The target is large ribosomal subunit protein uL23.

Target sequence: MPSNRDIILQPVISEKSVRLKEQNKYVFKVDWNANSTEIGKSIEERFKTKVVKVNIIKMPGKKKSLGRYSGKTAHWKKAIVTLKKGEKIKELENI

Starting nanobody, numbered sequentially along the chain: EVQLVESGGGLVQPGGSLRLSCAASGFNFLVYAMSWVRQAPGKGLEWVATIVSLSGRSDYVDSVKGRFTISRDNAKKSLYLQMNSLRAEDTAVYYCAASDDFGARDREEFDYRGQGTLVTVSS

Predicted starting complex, target first:
């Protein structure tokens, strides 16, 4: 990543992600090629917080684009980010 | 009560510039990717550009690359499209649209869409 481009694309909002916030965990759509170290650092910098764990979930083949040559199927990677005890991301607490 | 209100359209000569704005309300702007889509007279809806919420990552239809710039201001809940080097083919009603799927391109994939602002490029 030679540019100053952010890796964190969007938050993920669902009933499961709302329940994960009770466990100090936040879910994001992230760049397909990002690793857990890059994701953790980007979250810490973007939201001024402390990350203790990043779990990455790839969904290969779920929206297989090989059969949809003109398709607009987005491949994205999910990251479940666990914050240090006592930390919150205030921008996401009103969801 | 979700509202997307576009503005900034008008009549402009080929080679000219316009800046479109979209004011958003009634939903959490931060959780949505924002797009511009357009509809030329007698044509279907065409996706123009999309920008994600948490980074500057954006994508454009090939015909506008290098001429149009999408941007957003999350604090003001506003979306913008700077259009330079306008061509007659850019004549369309331009719509602000929102989806939590940044891959959304077709009309049915957007959760919200505004009423549009008309851009006419004519000599």
């Amino acid at each position: 990543m030679p540019s100053n481009r952010d890796i964190i694309l969007q938050p993920v909002i669902s009933e499961k992600s709302v329940r994960l916030k009770e466990q100090n965990k936040y879910v994001f759509k992230v760049d397909w090629n990002a690793n857990s170290t890059e994701i953790g650092k980007s979250i810490e910098e973007r939201f001024k917080t402390k990350v203790v764990k990043v779990n990455i979930i790839k969904m290969p083949g779920k929206k297989k684009s090989l059969g949809r040559y003109s398709g607009k199927t987005a491949h994205w990677k999910k990251a479940i980010v666990t914050l240090k005890k006592g930390e919150k991301i205030k921008e996401l607490e009103n969801i | 009560e979700v509202q997307l209100v576009e503005s900034g359209g008008g009549l402009v000569q080929p080679g000219g510039s316009l800046r479109l704005s979209c004011a958003a309300s009634g939903f959490n702007f931060l959780v949505y990717a924002m797009s511009w889509v357009r509809q030329a007279p007698g044509k279907g809806l065409e996706w123009v550009a999309t920008i994600v919420s948490l980074s500057g990552r954006s994508d454009y239809v090939d015909s506008v690359k290098g001429r149009f710039t999408i941007s957003r201001d999350n604090a003001k809940k506003s979306l913008y499209l700077q259009m330079n080097s306008l061509r007659a083919e850019d004549t369309a009603v331009y719509y602000c649209a929102a989806s939590d799927d940044f891959g959304a391109r077709d009309r049915e994939e957007f959760d919200y869409r505004g009423q549009g602002t008309l851009v006419t490029v004519s000599s």

All structures and outcomes here are computed predictions, with no experimental measurement behind them.

## Mutant 1: Val31Ala

Val31, in the binder's CDR1, rests against target Pro11, Ile13 and Ile95. Trimming it to alanine leaves predicted affinity essentially unchanged. Alanine reaches only Ile13, so the other contacts probably contribute little. The starting sequence remains the best design so far.

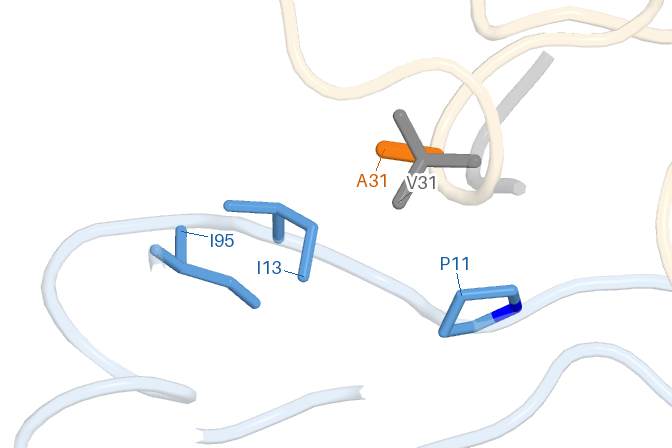
Val31Ala, with the old side chain in gray, the new one in orange, and target Pro11, Ile13 and Ile95 in blue. Each close-up shows one of several predicted models, with close polar atoms joined by dashes; some don't hold up in repeat predictions, and the text doesn't count them.

## Mutant 2: Tyr32His/Leu54Asp/Arg105Asn

Binder Leu54, in CDR2, nestles among target Ile8, Leu9, Gln10, Pro11, Phe28 and Phe47, and its backbone hydrogen-bonds to that of Leu9. CDR1 Tyr32 grazes target Gln10, while CDR3 Arg105 has no consistent partner. Predicted affinity decreases, and the binder cannot be placed reliably. Burying a carboxylate in a largely hydrophobic patch is the likeliest cause, though Leu54Asp is not tested alone.

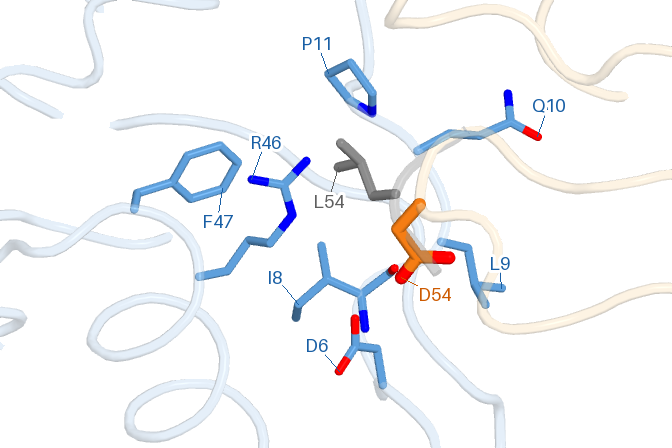
Leu54Asp superimposed on the earlier pose, near target Ile8, Leu9, Pro11 and Phe47.

## Mutant 3: Asp101Ile/Gly103Ile

In CDR3, Asp101 and Gly103 only brush target Lys29 and Ala74, respectively. Two isoleucines here are expected to reduce affinity. No dependable binding arrangement emerges, and such light original contacts do not explain why. The β-branched side chains may alter the loop's shape.

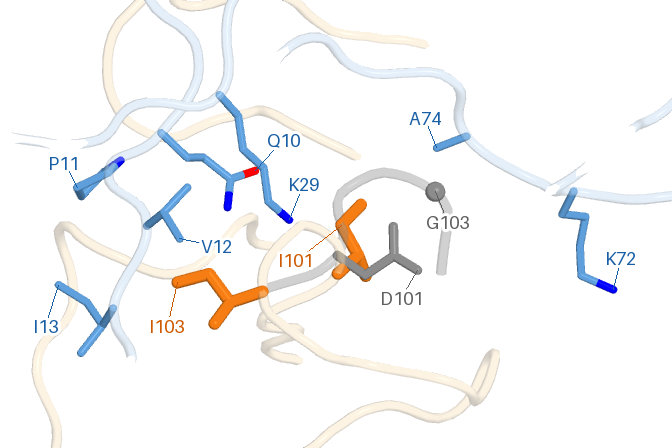
Asp101Ile/Gly103Ile superimposed on the earlier pose, near target Gln10, Lys29 and Ala74.

## Mutant 4: Arg57Lys/Arg105Glu

CDR2 Arg57 lies against target Leu9 and forms a salt bridge with target Asp31, whereas binder Arg105 makes no lasting contact. The modelled interaction gets weaker, and its geometry becomes uncertain. Lysine keeps the charge but may lack the reach to replace arginine, although the charge reversal at 105 could also be responsible.

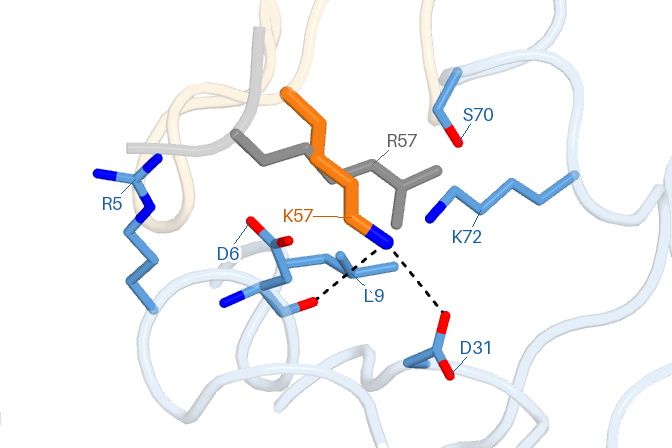
Arg57Lys beside target Leu9 and Asp31.

## Mutant 5: Gly56Pro

Gly56 sits in CDR2 without a regular target partner. Proline at this position is expected to enhance affinity. Its ring meets target Arg5, while binder Phe102 loses contact with target Ala74. The gain may come from the added packing or from stiffening the loop that presents Leu54. This mutant becomes the best design so far.

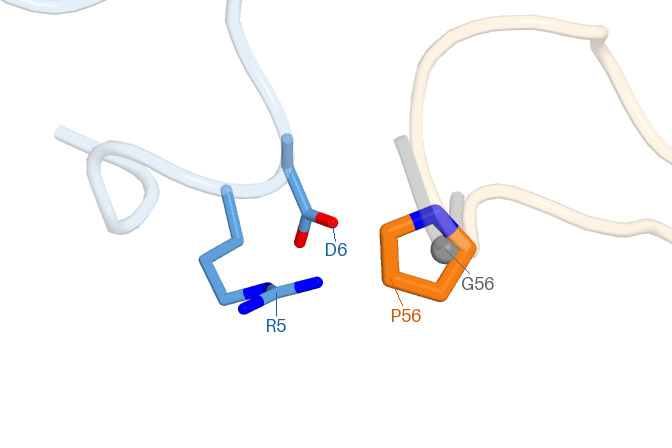
Gly56Pro beside target Arg5 and Asp6.

## Mutant 6: Ser55Asn

Next to the new proline, binder Ser55 touches target Asp6. With asparagine, predicted affinity decreases. The resulting pose is too uncertain to read contacts from, but there may be little room for a larger side chain in this turn.

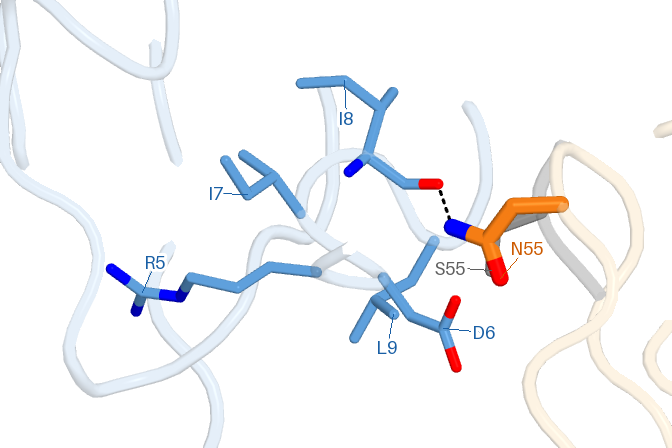
Ser55Asn with target Arg5, Asp6 and Leu9.

## Mutant 7: Leu30Asn

CDR1 Leu30 leans on target Glu91. Replacing it with asparagine makes the modelled interaction much weaker and leaves the binder without a well-defined position. Since the two side chains are broadly similar in size, the loss of hydrophobic surface is a plausible cause.

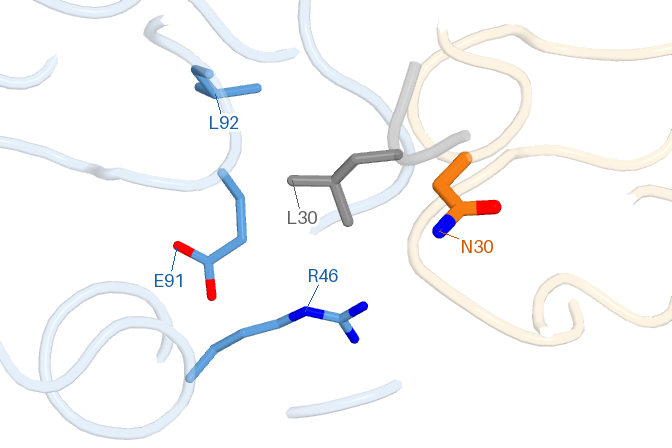
Leu30Asn near target Arg46, Glu91 and Leu92.

## Mutant 8: Ser53Ile/Leu54Phe/Asp101Phe

Binder Ser53 and Leu54 both make main-chain hydrogen bonds with the backbone of target Leu9. Leu54 also fills the hydrophobic patch, while binder Asp101 skims target Lys29. Predicted affinity decreases sharply, with no trustworthy model of the complex. Extra bulk in CDR2 could disrupt the backbone pairing, but the three effects cannot be separated.

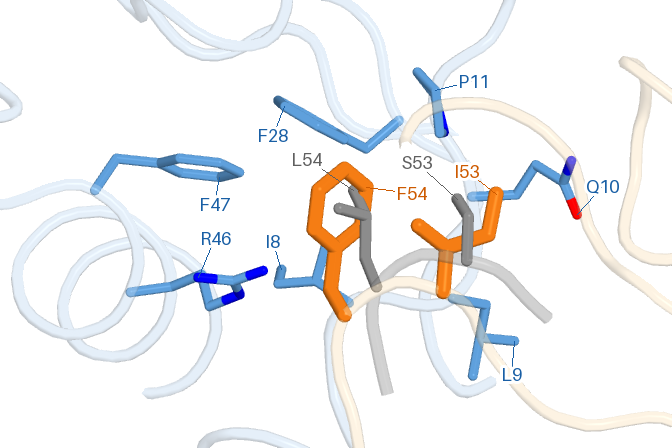
Ser53Ile/Leu54Phe among target Leu9, Pro11, Phe28 and Phe47.

## Mutant 9: Ser53Phe

Here binder Ser53, with its backbone bond to target Leu9, is replaced alone. Phenylalanine is expected to reduce affinity greatly, and the binder's placement is unresolved. A backbone bond needs close approach, which a large side chain probably obstructs. The same could apply to the isoleucine in mutant 8.

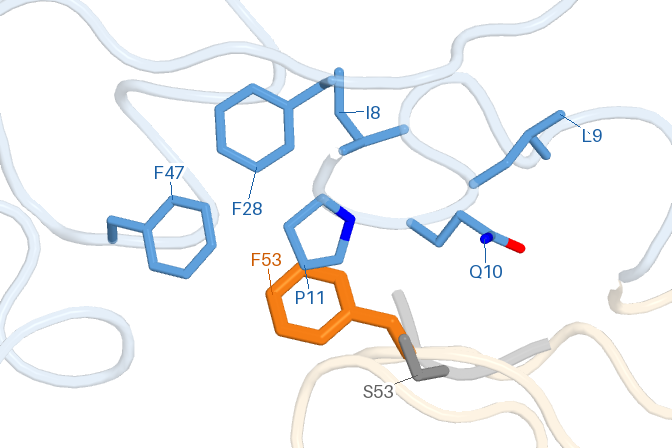
Ser53Phe near target Leu9, Gln10 and Pro11.

## Mutant 10: Asn28Tyr/Leu30Trp/Arg57Thr

In CDR1, Asn28 contacts target Ile95 and Leu30 contacts target Glu91, while CDR2 Arg57 engages target Leu9 and Asp31. Together, these replacements weaken the modelled interaction.

CDR1 actually gains contacts. Tyr28 lies against target Asn94 and Ile95 and hydrogen-bonds to the Asn94 backbone, and Trp30 spreads over target Pro11, Phe47, Glu91 and Leu92. Thr57, however, scarcely reaches the target, and binder Pro56 parts from target Arg5. Losing the Asp31 salt bridge may outweigh the new aromatic packing, which would fit mutant 4.

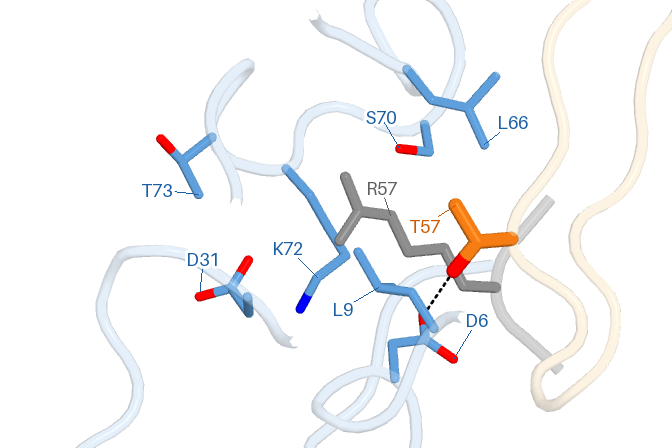
Arg57Thr with target Asp6, Leu9, Asp31 and Ser70.

## Mutant 11: Leu54His/Asp100Trp/Arg105Asn

Binder Leu54 occupies the hydrophobic patch. In CDR3, Asp100 makes backbone hydrogen bonds to target Gln10 and Lys29, and Arg105 grazes target Tyr69. There is a large decrease in predicted affinity, and no reliable pose. The more polar histidine may suit the patch poorly, though either CDR3 replacement could contribute.

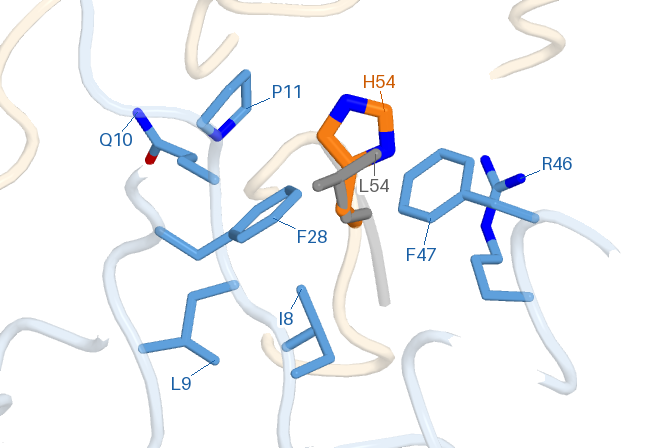
Leu54His superimposed on the earlier pose, among target Ile8, Pro11, Phe28 and Phe47.

## Mutant 12: Ser55Phe

Binder Ser55, against target Asp6, now takes an aromatic ring. The modelled interaction gets far weaker, and new contacts cannot be assigned with confidence. Phenylalanine costs more than asparagine did, consistent with a size limit at this position.

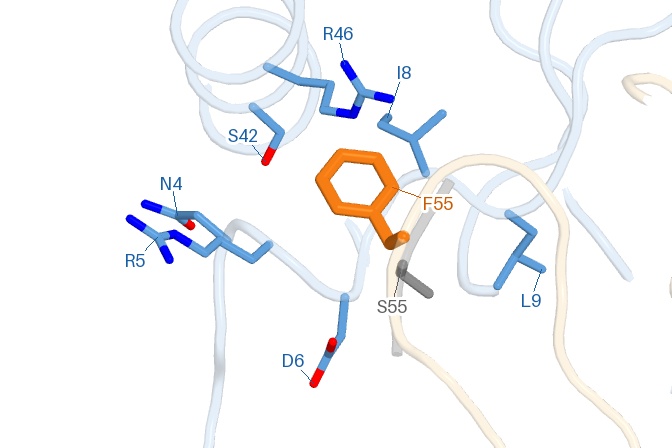
Ser55Phe near target Asp6, Ile8, Leu9 and Arg46.

## Mutant 13: Asp59Glu/Gly103Asp

CDR2 Asp59 has no persistent target contact, and CDR3 Gly103 now just brushes target Tyr69. Predicted affinity increases, so both replacements join Pro56 in the best design so far.

Glu59 remains unengaged, but Asp103 makes a backbone hydrogen bond to target Lys64 and rests on target Thr73. The binder also shifts: its Asn28 bonds to the backbone of target Glu91, and its Ser55 reaches target Leu9. In exchange, binder Pro56, Asp100 and Phe102 lose their respective interactions with target Arg5, Lys29 and Leu9. Position 103 seems the likelier source of the gain, but it is not isolated.

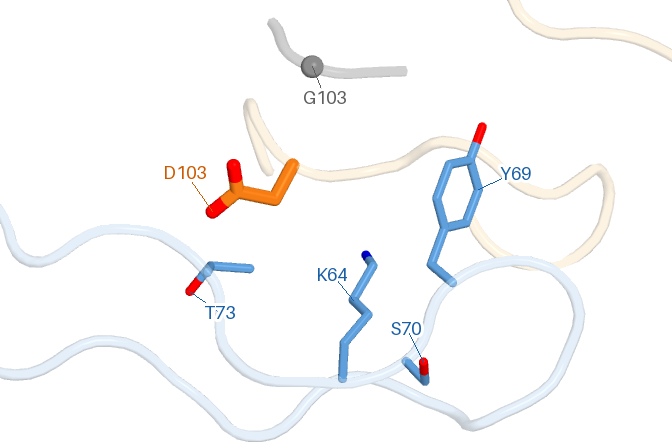
Gly103Asp with target Lys64, Tyr69 and Thr73.

## Mutant 14: Val52Ala/Asp100Leu

CDR2 Val52 sits against target Leu9, and binder Asp100 retains its backbone bond to target Gln10. This pair of replacements is expected to reduce affinity substantially. Yet Ala52 still touches Leu9, Leu100 keeps the bond and adds contact with target Ile13, and binder Phe102 gains a backbone bond to Gln10. The contacts do not explain the loss, although alanine may cover Leu9 less completely.

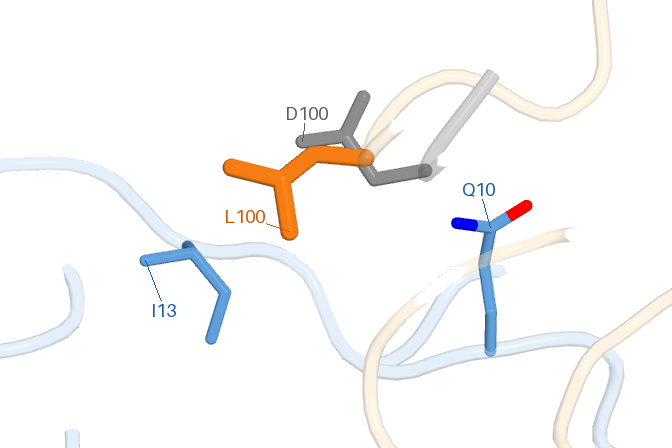
Asp100Leu beside target Gln10 and Ile13.

## Mutant 15: Glu108Trp

CDR3 Glu108 has no stable partner on the target. With tryptophan, predicted affinity decreases markedly. The indole settles against target Lys64 and Leu66, but the backbone bonds from binder Asp103 to Lys64 and from binder Leu54 to target Arg46 disappear. Binder Ser55 also leaves target Leu9. Accommodating the ring apparently disturbs more valuable interactions.

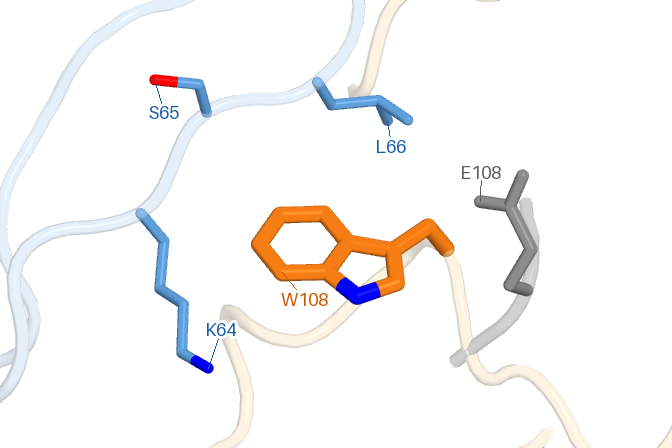
Glu108Trp near target Lys64, Ser65 and Leu66, with the earlier binder superimposed on the new pose.

## Mutant 16: Asp100Leu/Phe102Tyr/Asp103Tyr

In CDR3, Asp100 bonds to target Gln10, Phe102 lightly touches target Gln10 and Lys29, and Asp103 engages target Lys64 and Thr73. The modelled interaction gets stronger, and all three replacements are kept.

Leu100 preserves its backbone bond and adds packing against target Ile13, while Tyr102 stays peripheral. Tyr103 retains the aspartate's contacts and adds a hydrogen bond to Lys29, and binder Arg105 now lies against Lys64. Extending side chains while preserving backbone bonds plausibly explains the gain, though no single replacement can be credited. Leu100's presence here also casts suspicion on Val52Ala in mutant 14.

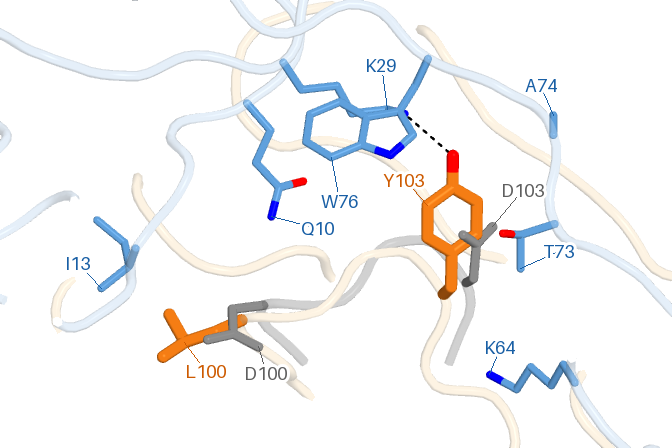
Asp100Leu/Asp103Tyr with target Gln10, Ile13, Lys29, Lys64 and Thr73.

## What the predictions favor

The best design overall carries Gly56Pro/Asp59Glu/Asp100Leu/Phe102Tyr/Gly103Tyr. Its predicted affinity is far higher than the starting nanobody's, and its interface is modelled with moderate confidence.

Final sequence: EVQLVESGGGLVQPGGSLRLSCAASGFNFLVYAMSWVRQAPGKGLEWVATIVSLSPRSEYVDSVKGRFTISRDNAKKSLYLQMNSLRAEDTAVYYCAASLDYYARDREEFDYRGQGTLVTVSS

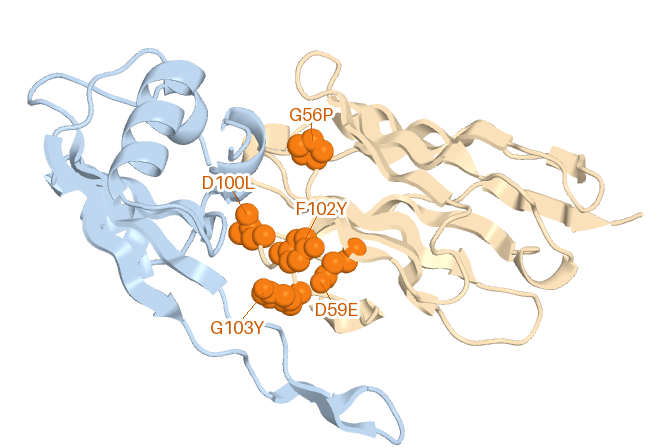
The whole final complex, with the target in pale blue, the binder in pale orange and side chains that differ from the start as orange spheres.

The predictions favor a compact CDR2 whose backbone at positions 53 and 54 pairs with target Leu9. They prefer small serines at 53 and 55 and proline at 56. Leu54 in the hydrophobic patch, Val52 against Leu9 and Arg57 opposite target Asp31 all look worth keeping, although each is replaced only alongside other residues.

In CDR1, position 30 appears to need a hydrophobic side chain, whereas 31 tolerates alanine. In CDR3, the favored combination keeps backbone bonds to target Gln10 and Lys64, sets leucine at 100 against target Ile13, and reaches target Lys29 with tyrosine at 103.

The changes to avoid, on this evidence, are bulk at binder positions 53 and 55, polar residues at 30 and probably 54, and large aromatics that gain peripheral contacts at the expense of existing hydrogen bonds.